Editing a minibinder against a bacterial DUF1801 protein

The target is a bacterial DUF1801 domain-containing protein.

Target sequence: METAAAFIDEKIRSLDDWRGVTLARMRQLIHEAEPEIVEEVKWRGTPVFSRGGIVCTGETYKSVIKLTLAKGAALPDPASLFNSSLEGNVRRAIDLHEGEKIDEAAVALNLAKKPKSR

Starting binder: SIEDEVDELHEKIMHPGSGKSLDEAEEILEILERLRRELIRRGASRDLIEMAEDLIPMQKYDIKVVREAMEARRRQ

Computed backbone of the complex, before any changes:
């Protein structure tokens, strides 16, 4: 039986370009921000990071790695990292592109913040 | 196909192009509940049924957020 962690390892390894490196780095930041995070796989292959409910997801597209924070609309986002799903009521996303410098400290800060209960 | 319909709802729920009204959000939930029942009735794959089942609580939470925002505005 394949664990979620093993599935995500293989997904990262199979991405033979910048997307694999990027997804691996975001995964690392997520675990650093929440050491008790649980890894799951949902929607036929999407890495999901949970603690008492979904915290964020890491989706892979042809030219984008999308880090979606499940309750991102309730976060202050002081560095203005959210650049996708801005029209949604609940979720916010950070779309990451090839060659883009990533403000990892700001990403870690957004991941470490707790959304207000709604 | 029914699989395509589930995939389309997944995209609508996870990555909407615009904020949804309460009516739109409730309609999506009704469609999703119907698709879940149909998937079960047809004996669809476990992965596809689970996809629909995972989306239902997410959409219910989205509806809750929209409803609370509307109620707050009416009181203020």
């Amino acid at each position: 039986m394949e664990t979620a962690a093993a599935f995500i390892d293989e997904k990262i390894r199979s991405l033979d370009d910048w997307r694999g490196v990027t997804l691996a780095r975001m995964r690392q930041l997520i675990h650093e921000a929440e050491p008790e995070i649980v890894e799951e796989v949902k929607w036929r292959g999407t890495p999901v990071f949970s603690r008492g409910g979904i915290v964020c997801t890491g989706e892979t597209y042809k030219s984008v790695i999308k880090l979606t924070l499940a309750k991102g609309a309730a976060l202050p986002d002081p560095a203005s990292l959210f650049n996708s799903s801005l029209e949604g009521n609940v979720r916010r996303a950070i779309d990451l592109h090839e060659g883009e410098k990533i403000d990892e400290a700001a990403v870690a800060l957004n991941l470490a913040k707790k959304p207000k209960s709604r | 196909s029914i699989e395509d319909e589930v995939d389309e709802l997944h995209e609508k729920i996870m990555h909407p192009g615009s904020g949804k009204s309460l009516d739109e959000a409730e309609e999506i939930l009704e469609i999703l509940e119907r698709l879940r029942r149909e998937l079960i009735r047809r004996g669809a794959s476990r992965d596809l049924i689970e996809m629909a089942e995972d989306l239902i609580p997410m959409q219910k939470y989205d509806i809750k957020v929209v409803r609370e925002a509307m109620e707050a505005r009416r009181r203020q």

Every structure and binding outcome here is a computational prediction, not a measurement.

Binder Tyr61, in helix 3, rests against target Lys71 and Val90. How would you classify Y61E in prediction: affinity-enhancing, affinity-reducing or neutral?

Result: Predicted neutral, so the starting design remains the incumbent. Glu61 only grazes Val90, but new hydrogen bonds elsewhere, to target Trp43 and Arg91, may offset the lost ring.

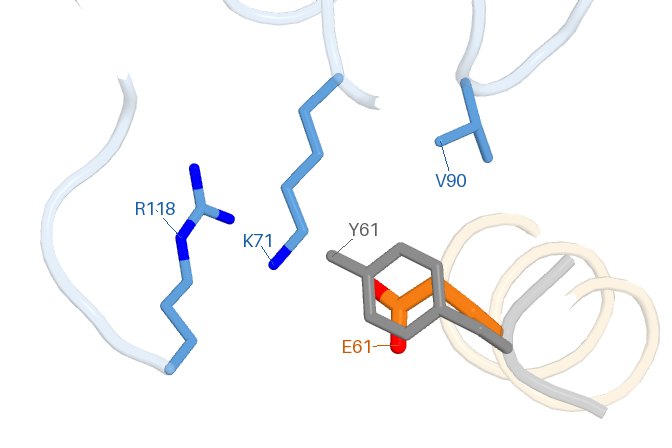
Y61E near target Lys71, Val90 and Arg118, with the old side chain gray, the new one orange and target residues blue. In every panel, a dashed line is a polar contact in that particular model; the text counts only contacts that most of the models share.

Binder His10 and Met58 lie against target Trp43, which Leu55 brushes; Met58 also meets target Arg91. Is H10F + L55Y + M58A predicted to make the binder stickier?

Result: No, far less sticky in prediction. No reliable bound arrangement emerges. Larger rings might crowd Trp43 while alanine leaves a gap, but the edits cannot be separated.

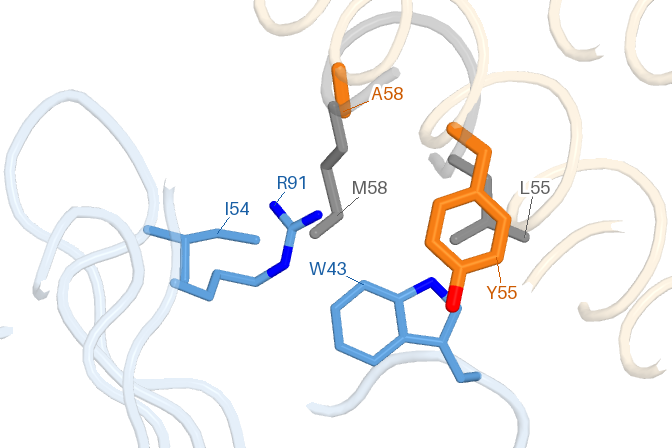
M58A and L55Y, overlaid on the earlier pose, near target Trp43, Ile54 and Arg91.

Binder Glu3 forms a salt bridge with target Arg44, Gly19 bonds backbone to backbone with target Glu87, and Tyr61 contacts target Lys71 and Val90. What is the predicted effect of E3K + G19N + Y61W on affinity?

Result: Predicted affinity decreases, and the pose is uncertain. Placing lysine beside the positive Arg44 is one possible cause.

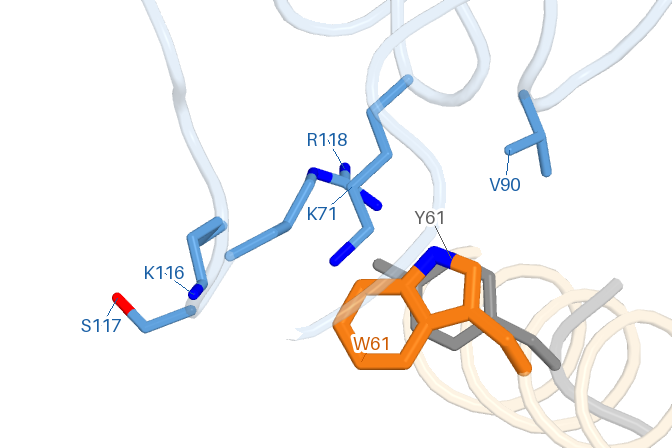
Y61W near target Lys71, Val90 and Arg118.

In the binder's loop, Pro16 skims target Gly88, and the Lys20 backbone hydrogen-bonds to target Asn89. Is P16V + K20G a stronger or weaker predicted binder than the incumbent?

Result: Neither; it is predicted to bind equivalently and is not kept. The loop's bonds to target Glu87 and Asn89 disappear, while binder Met14 gains a backbone bond to target Arg91, perhaps compensating.

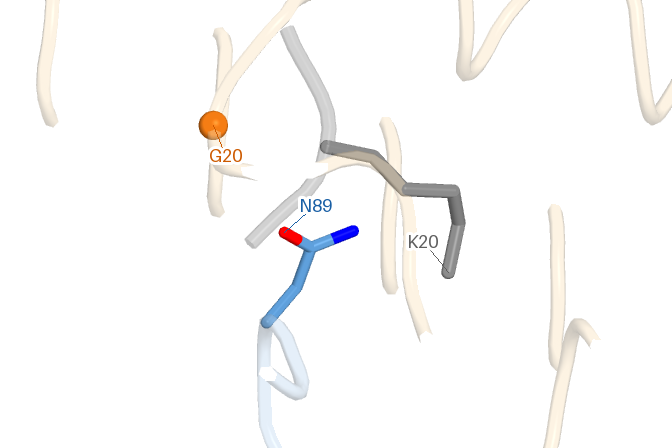
K20G near target Asn89, with the old binder overlaid on the new pose.

Binder Val65, in helix 3, packs against target Val90. True or false: V65S and the incumbent are predicted to bind about equally?

Result: False; the variant is predicted to bind worse, with no dependable pose. Small, polar serine probably cannot replace the hydrophobic contact between two valines.

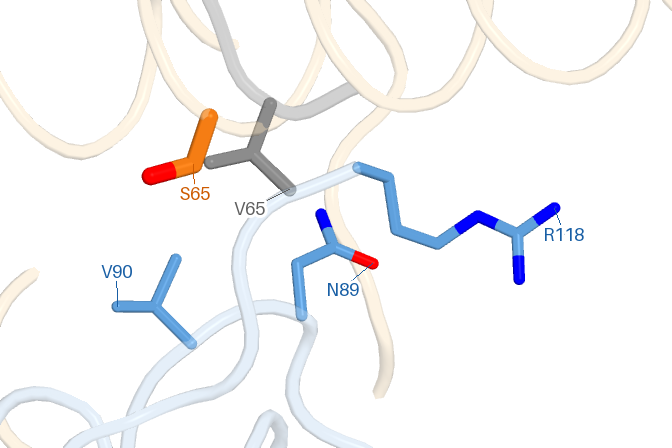
V65S near target Asn89, Val90 and Arg118.

Binder His10, in helix 1, and Met51, in helix 3, both touch target Trp43. Would you classify H10K + M51D as affinity-enhancing, affinity-reducing or neutral in prediction?

Result: Predicted affinity-enhancing, and it becomes the incumbent. Both residues still contact Trp43. Lys10 adds a salt bridge to target Glu59, while Asp51 hydrogen-bonds with Trp43, including its backbone. Either new polar link could account for the gain.

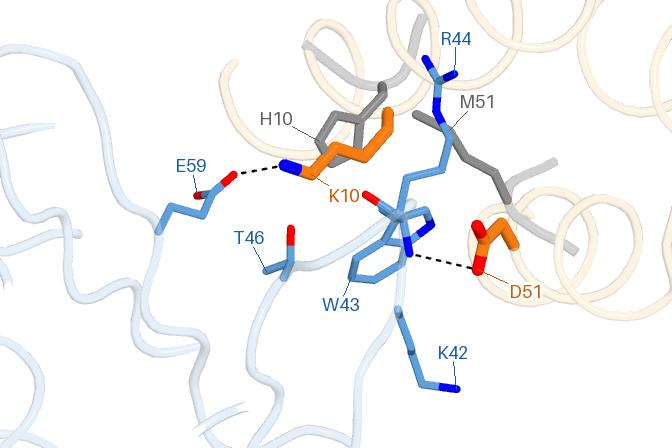
M51D and H10K near target Lys42, Trp43, Arg44 and Glu59.

Binder Met14, in helix 1, now holds target Arg91 through a backbone hydrogen bond. Should M14F make the modelled binder stickier?

Result: No, about equally sticky in prediction, so Met14 stays. Phe14 keeps the bond and adds packing against target Trp43, Thr57 and Arg91. There seems to be room for a ring, but no clear reward.

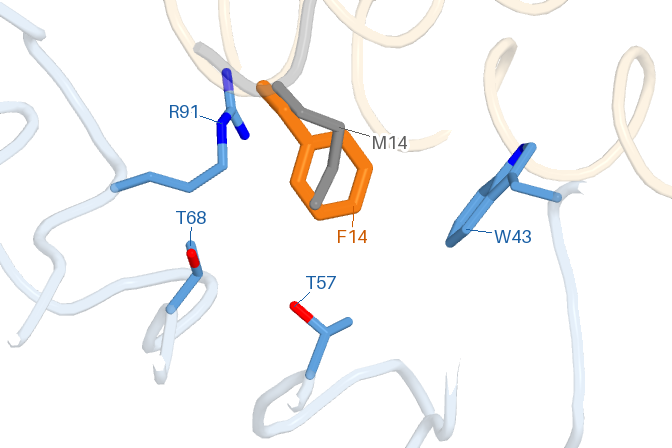
M14F near target Trp43, Thr57 and Arg91.

Binder Met58, in helix 3, nestles against target Trp43 and Arg91. How does M58L affect predicted affinity?

Result: Predicted affinity increases, and Leu58 is carried forward. It only lightly touches target Ile54, Ala70 and Arg91, while binder Asp51 gains contact with target Lys42. These contacts hardly explain the gain; leucine's lower flexibility may help.

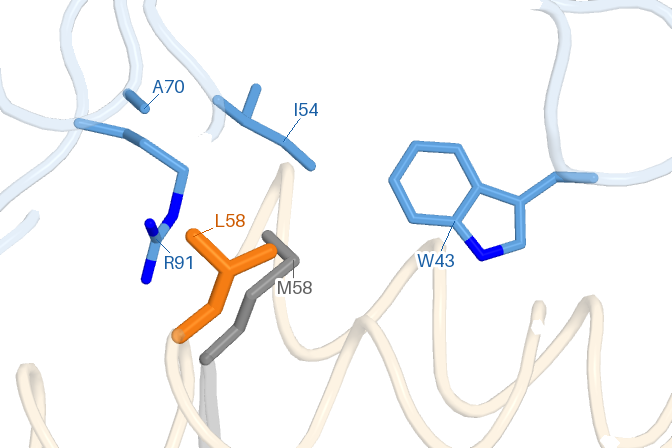
M58L near target Trp43, Ile54, Ala70 and Arg91.

Binder Lys10 leans on target Trp43 and pairs with target Glu59. Which better describes K10D: a stronger predicted binder than the incumbent, or a weaker one?

Result: A much weaker one in prediction. Asp10 still touches Trp43, but the salt bridge is gone. Losing that attraction and bringing a negative charge toward Glu59 probably explains the drop.

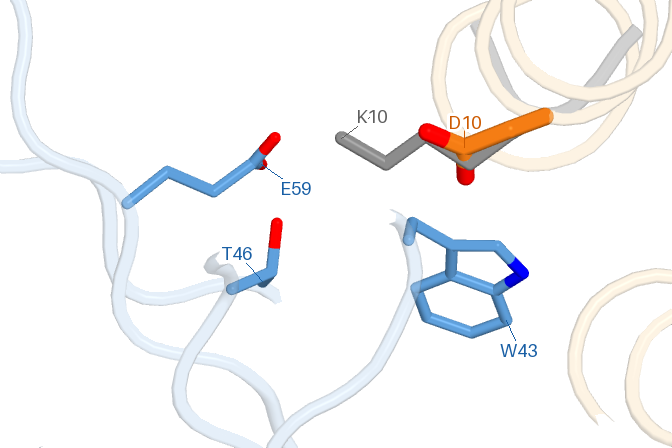
K10D near target Trp43, Thr46 and Glu59.

Binder Lys10 contacts target Trp43 and Glu59, while Leu58 grazes target Ile54, Ala70 and Arg91. True or false: K10M + L58M and the incumbent should bind about equally in the model?

Result: False; predicted binding is worse. Met10 keeps the Trp43 contact but cannot form the salt bridge, and Met58 undoes an earlier gain. Both plausibly contribute.

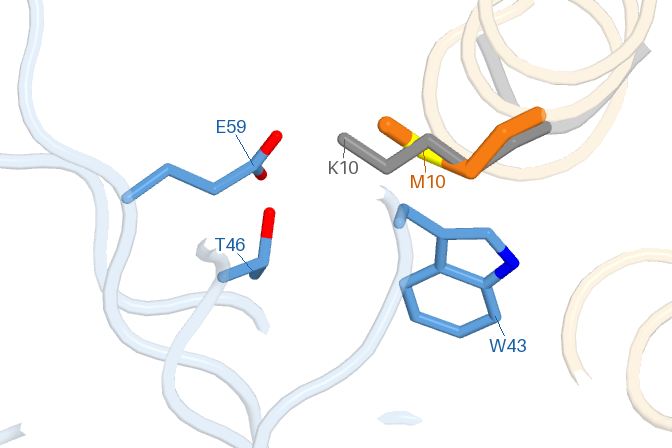
K10M near target Trp43, Thr46 and Glu59.

Binder Leu58 sits by target Ile54, Ala70 and Arg91; binder Asp62 touches target Val90 and forms a salt bridge with Arg91. Is L58D + D62S predicted to be affinity-enhancing, affinity-reducing or neutral?

Result: Strongly affinity-reducing in prediction, with no trustworthy pose. A charge beside nonpolar Ile54 and Ala70 may be costly, as may removing the acid at 62.

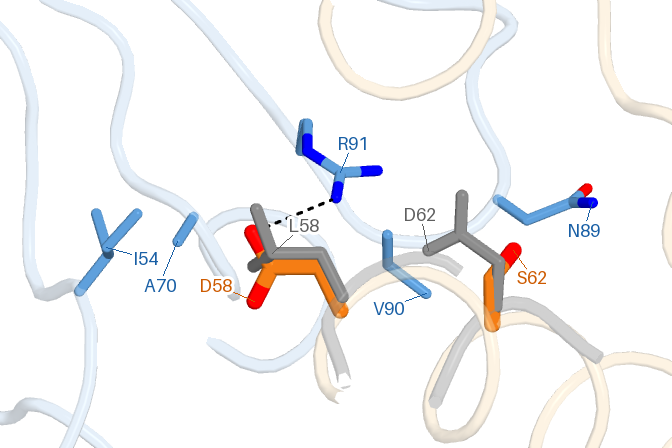
L58D and D62S near target Ile54, Ala70, Val90 and Arg91.

Binder Ala25, in helix 2, has no stable target contact. Asp51 touches target Lys42 and hydrogen-bonds with Trp43, and Tyr61 meets target Lys71 and Val90. Does A25L + D51M + Y61E make the modelled binder stickier?

Result: No, far less sticky in prediction. Met51 packs against target Trp43 and Arg44 without the hydrogen bonds, Glu61 just brushes Lys71, and Leu25 stays clear. Losing both the bonds and the ring's packing is a likely cause.

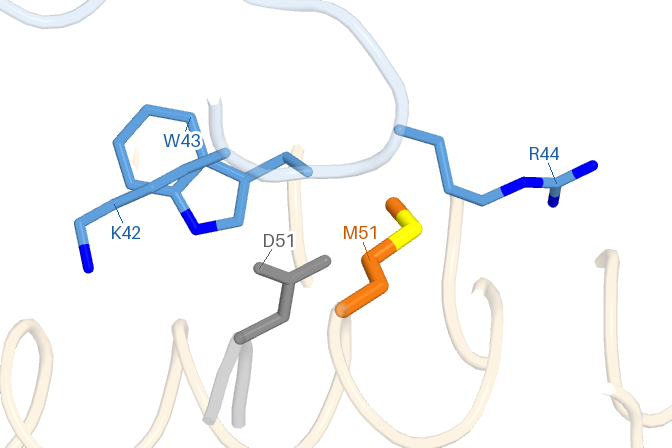
D51M near target Lys42, Trp43 and Arg44.

Binder Gly17 skims target Glu87, the Lys20 backbone bonds to target Asn89, and Asp47 now has no lasting contact. What does G17K + K20L + D47Q do to predicted affinity?

Result: Predicted affinity increases, giving a new incumbent. The loop contacts persist, Gln47 brushes target Val41 and Lys42, and binder Asp62 gains packing and a hydrogen bond with Asn89. That indirect change may help, though no single edit can be credited.

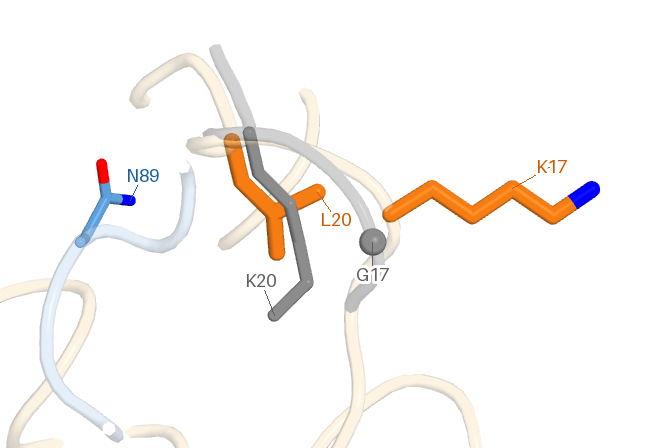
K20L and G17K near target Asn89.

Binder Tyr61 still lies against target Lys71 and Val90. On this incumbent, does Y61E give a stronger or weaker predicted binder?

Result: A weaker one in prediction. Glu61 keeps Val90 but loses Lys71, and binder Asp51 loses target Lys42. The same edit was neutral in the starting design, so the ring's value apparently depends on the surrounding interface.

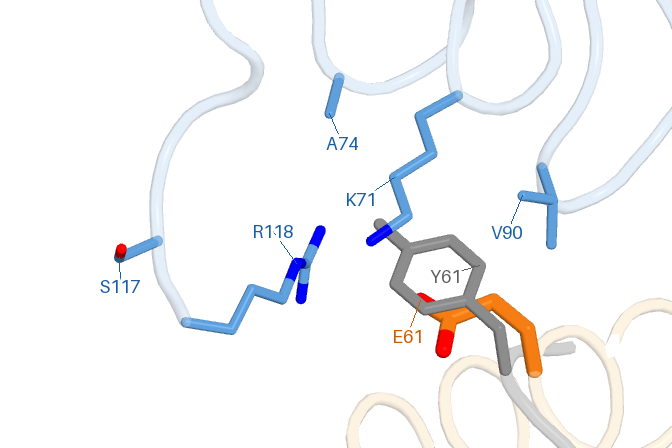
Y61E near target Lys71, Ala74 and Val90.

Binder Gly19 shares a backbone bond with target Glu87, Glu33 makes no steady contact, and Asp51 engages target Lys42 and Trp43. True or false: G19R + E33R + D51W is predicted to bind about as well as the incumbent?

Result: False; the variant is predicted to bind worse. Arg19 keeps its bond and reaches target Asn89, while Arg33 stays clear. Trp51 packs against target Lys42, Trp43 and Arg44 but loses the side-chain bond to Trp43's backbone, which may matter more than bulk.

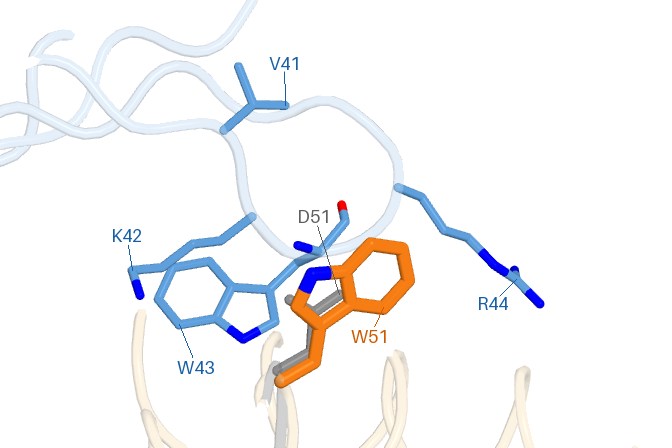
D51W near target Val41, Lys42, Trp43 and Arg44.

Binder Lys10 contacts target Trp43 and Glu59, Gln47 grazes target Val41 and Lys42, and Val66 rests on target Asn89. In prediction, is K10I + Q47L + V66I affinity-enhancing, affinity-reducing or neutral?

Result: Strongly affinity-reducing in prediction. Ile10 and Ile66 retain their packing, but Leu47 loses contact and the Glu59 salt bridge vanishes. The bridge is the leading suspect, since every replacement of Lys10 has accompanied a decline.

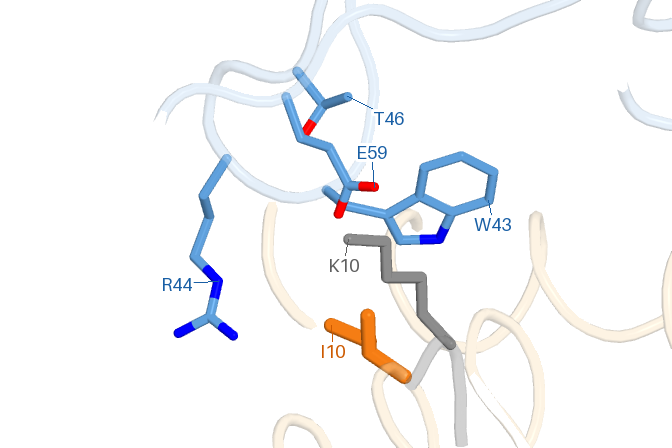
K10I near target Trp43, Arg44 and Glu59.

Binder Glu11 sits close to the like-charged target Glu59, and binder Tyr61 contacts target Lys71 and Val90. Is E11Q + Y61E expected to make the binder stickier?

Result: No, less sticky in prediction. Gln11 removes the like-charge pairing, but Glu61 again loses Lys71. Y61E alone already hurts this incumbent, so it probably drives the decline, and any benefit from Gln11 falls short.

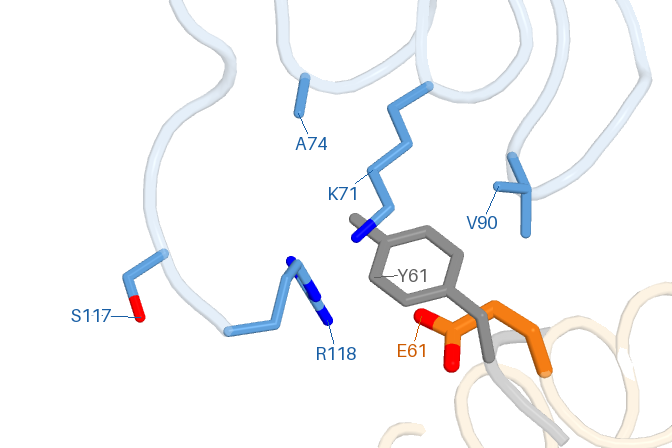
Y61E near target Lys71, Val90 and Arg118.

Binder Ile2 makes no regular contact, the Ile13 backbone bonds to target Arg91, and Ser18 skims target Glu87 and Gly88. How does I2L + I13V + S18K change predicted affinity?

Result: Predicted affinity increases, and the edits are kept. Their own contacts are unchanged, while Arg91 gains a bond to the backbone of binder Leu58 and loses its salt bridge with binder Asp62. The contacts offer no clear explanation.

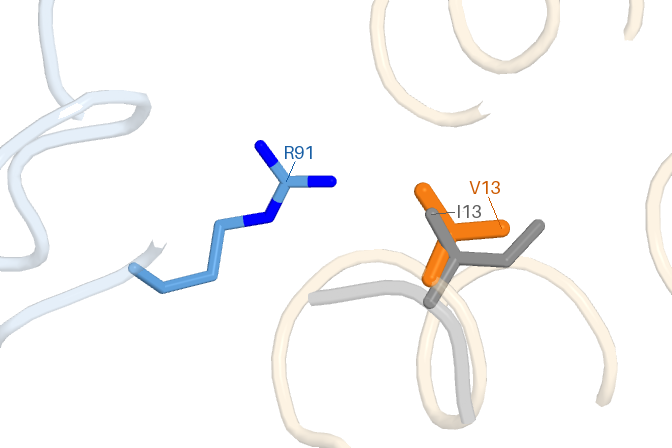
I13V near target Arg91.

This variant is the best overall, with a confidently modelled interface and far better predicted binding than the start. It carries I2L + H10K + I13V + G17K + S18K + K20L + D47Q + M51D + M58L.

Final binder: SLEDEVDELKEKVMHPKKGLSLDEAEEILEILERLRRELIRRGASRQLIEDAEDLIPLQKYDIKVVREAMEARRRQ

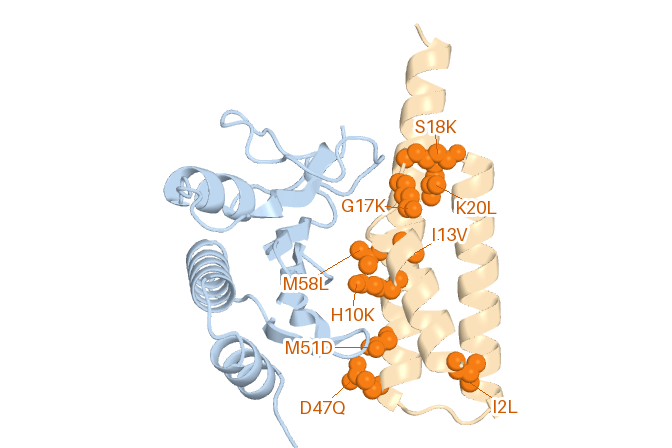
The final complex, with the target pale blue, the binder pale orange and side chains that differ from the start as orange spheres.

The predictions favor a binder that surrounds target Trp43 with both packing and polar links: lysine at binder position 10, reaching target Glu59, and aspartate at 51, bonding to Trp43's backbone. Binder Asp4 and Asp7 pair with target Arg44, and Asp54 with target Lys42, though these acids were never edited.

Around target Arg91 and Val90, the predictions favor leucine at binder position 58, a hydrophobic valine at 65 and, in the improved designs, tyrosine at 61. Binder Asp62 and backbone bonds from positions 13, 19 and 20 complete the modelled hold on target Asn89, Arg91 and Glu87.

Avoid an acid at binder position 10, serine at 65 and glutamate at 61. Combined edits also caution against nonpolar residues at 10 or 51 and a charge at 58. Extra packing alone does not reliably improve predicted binding.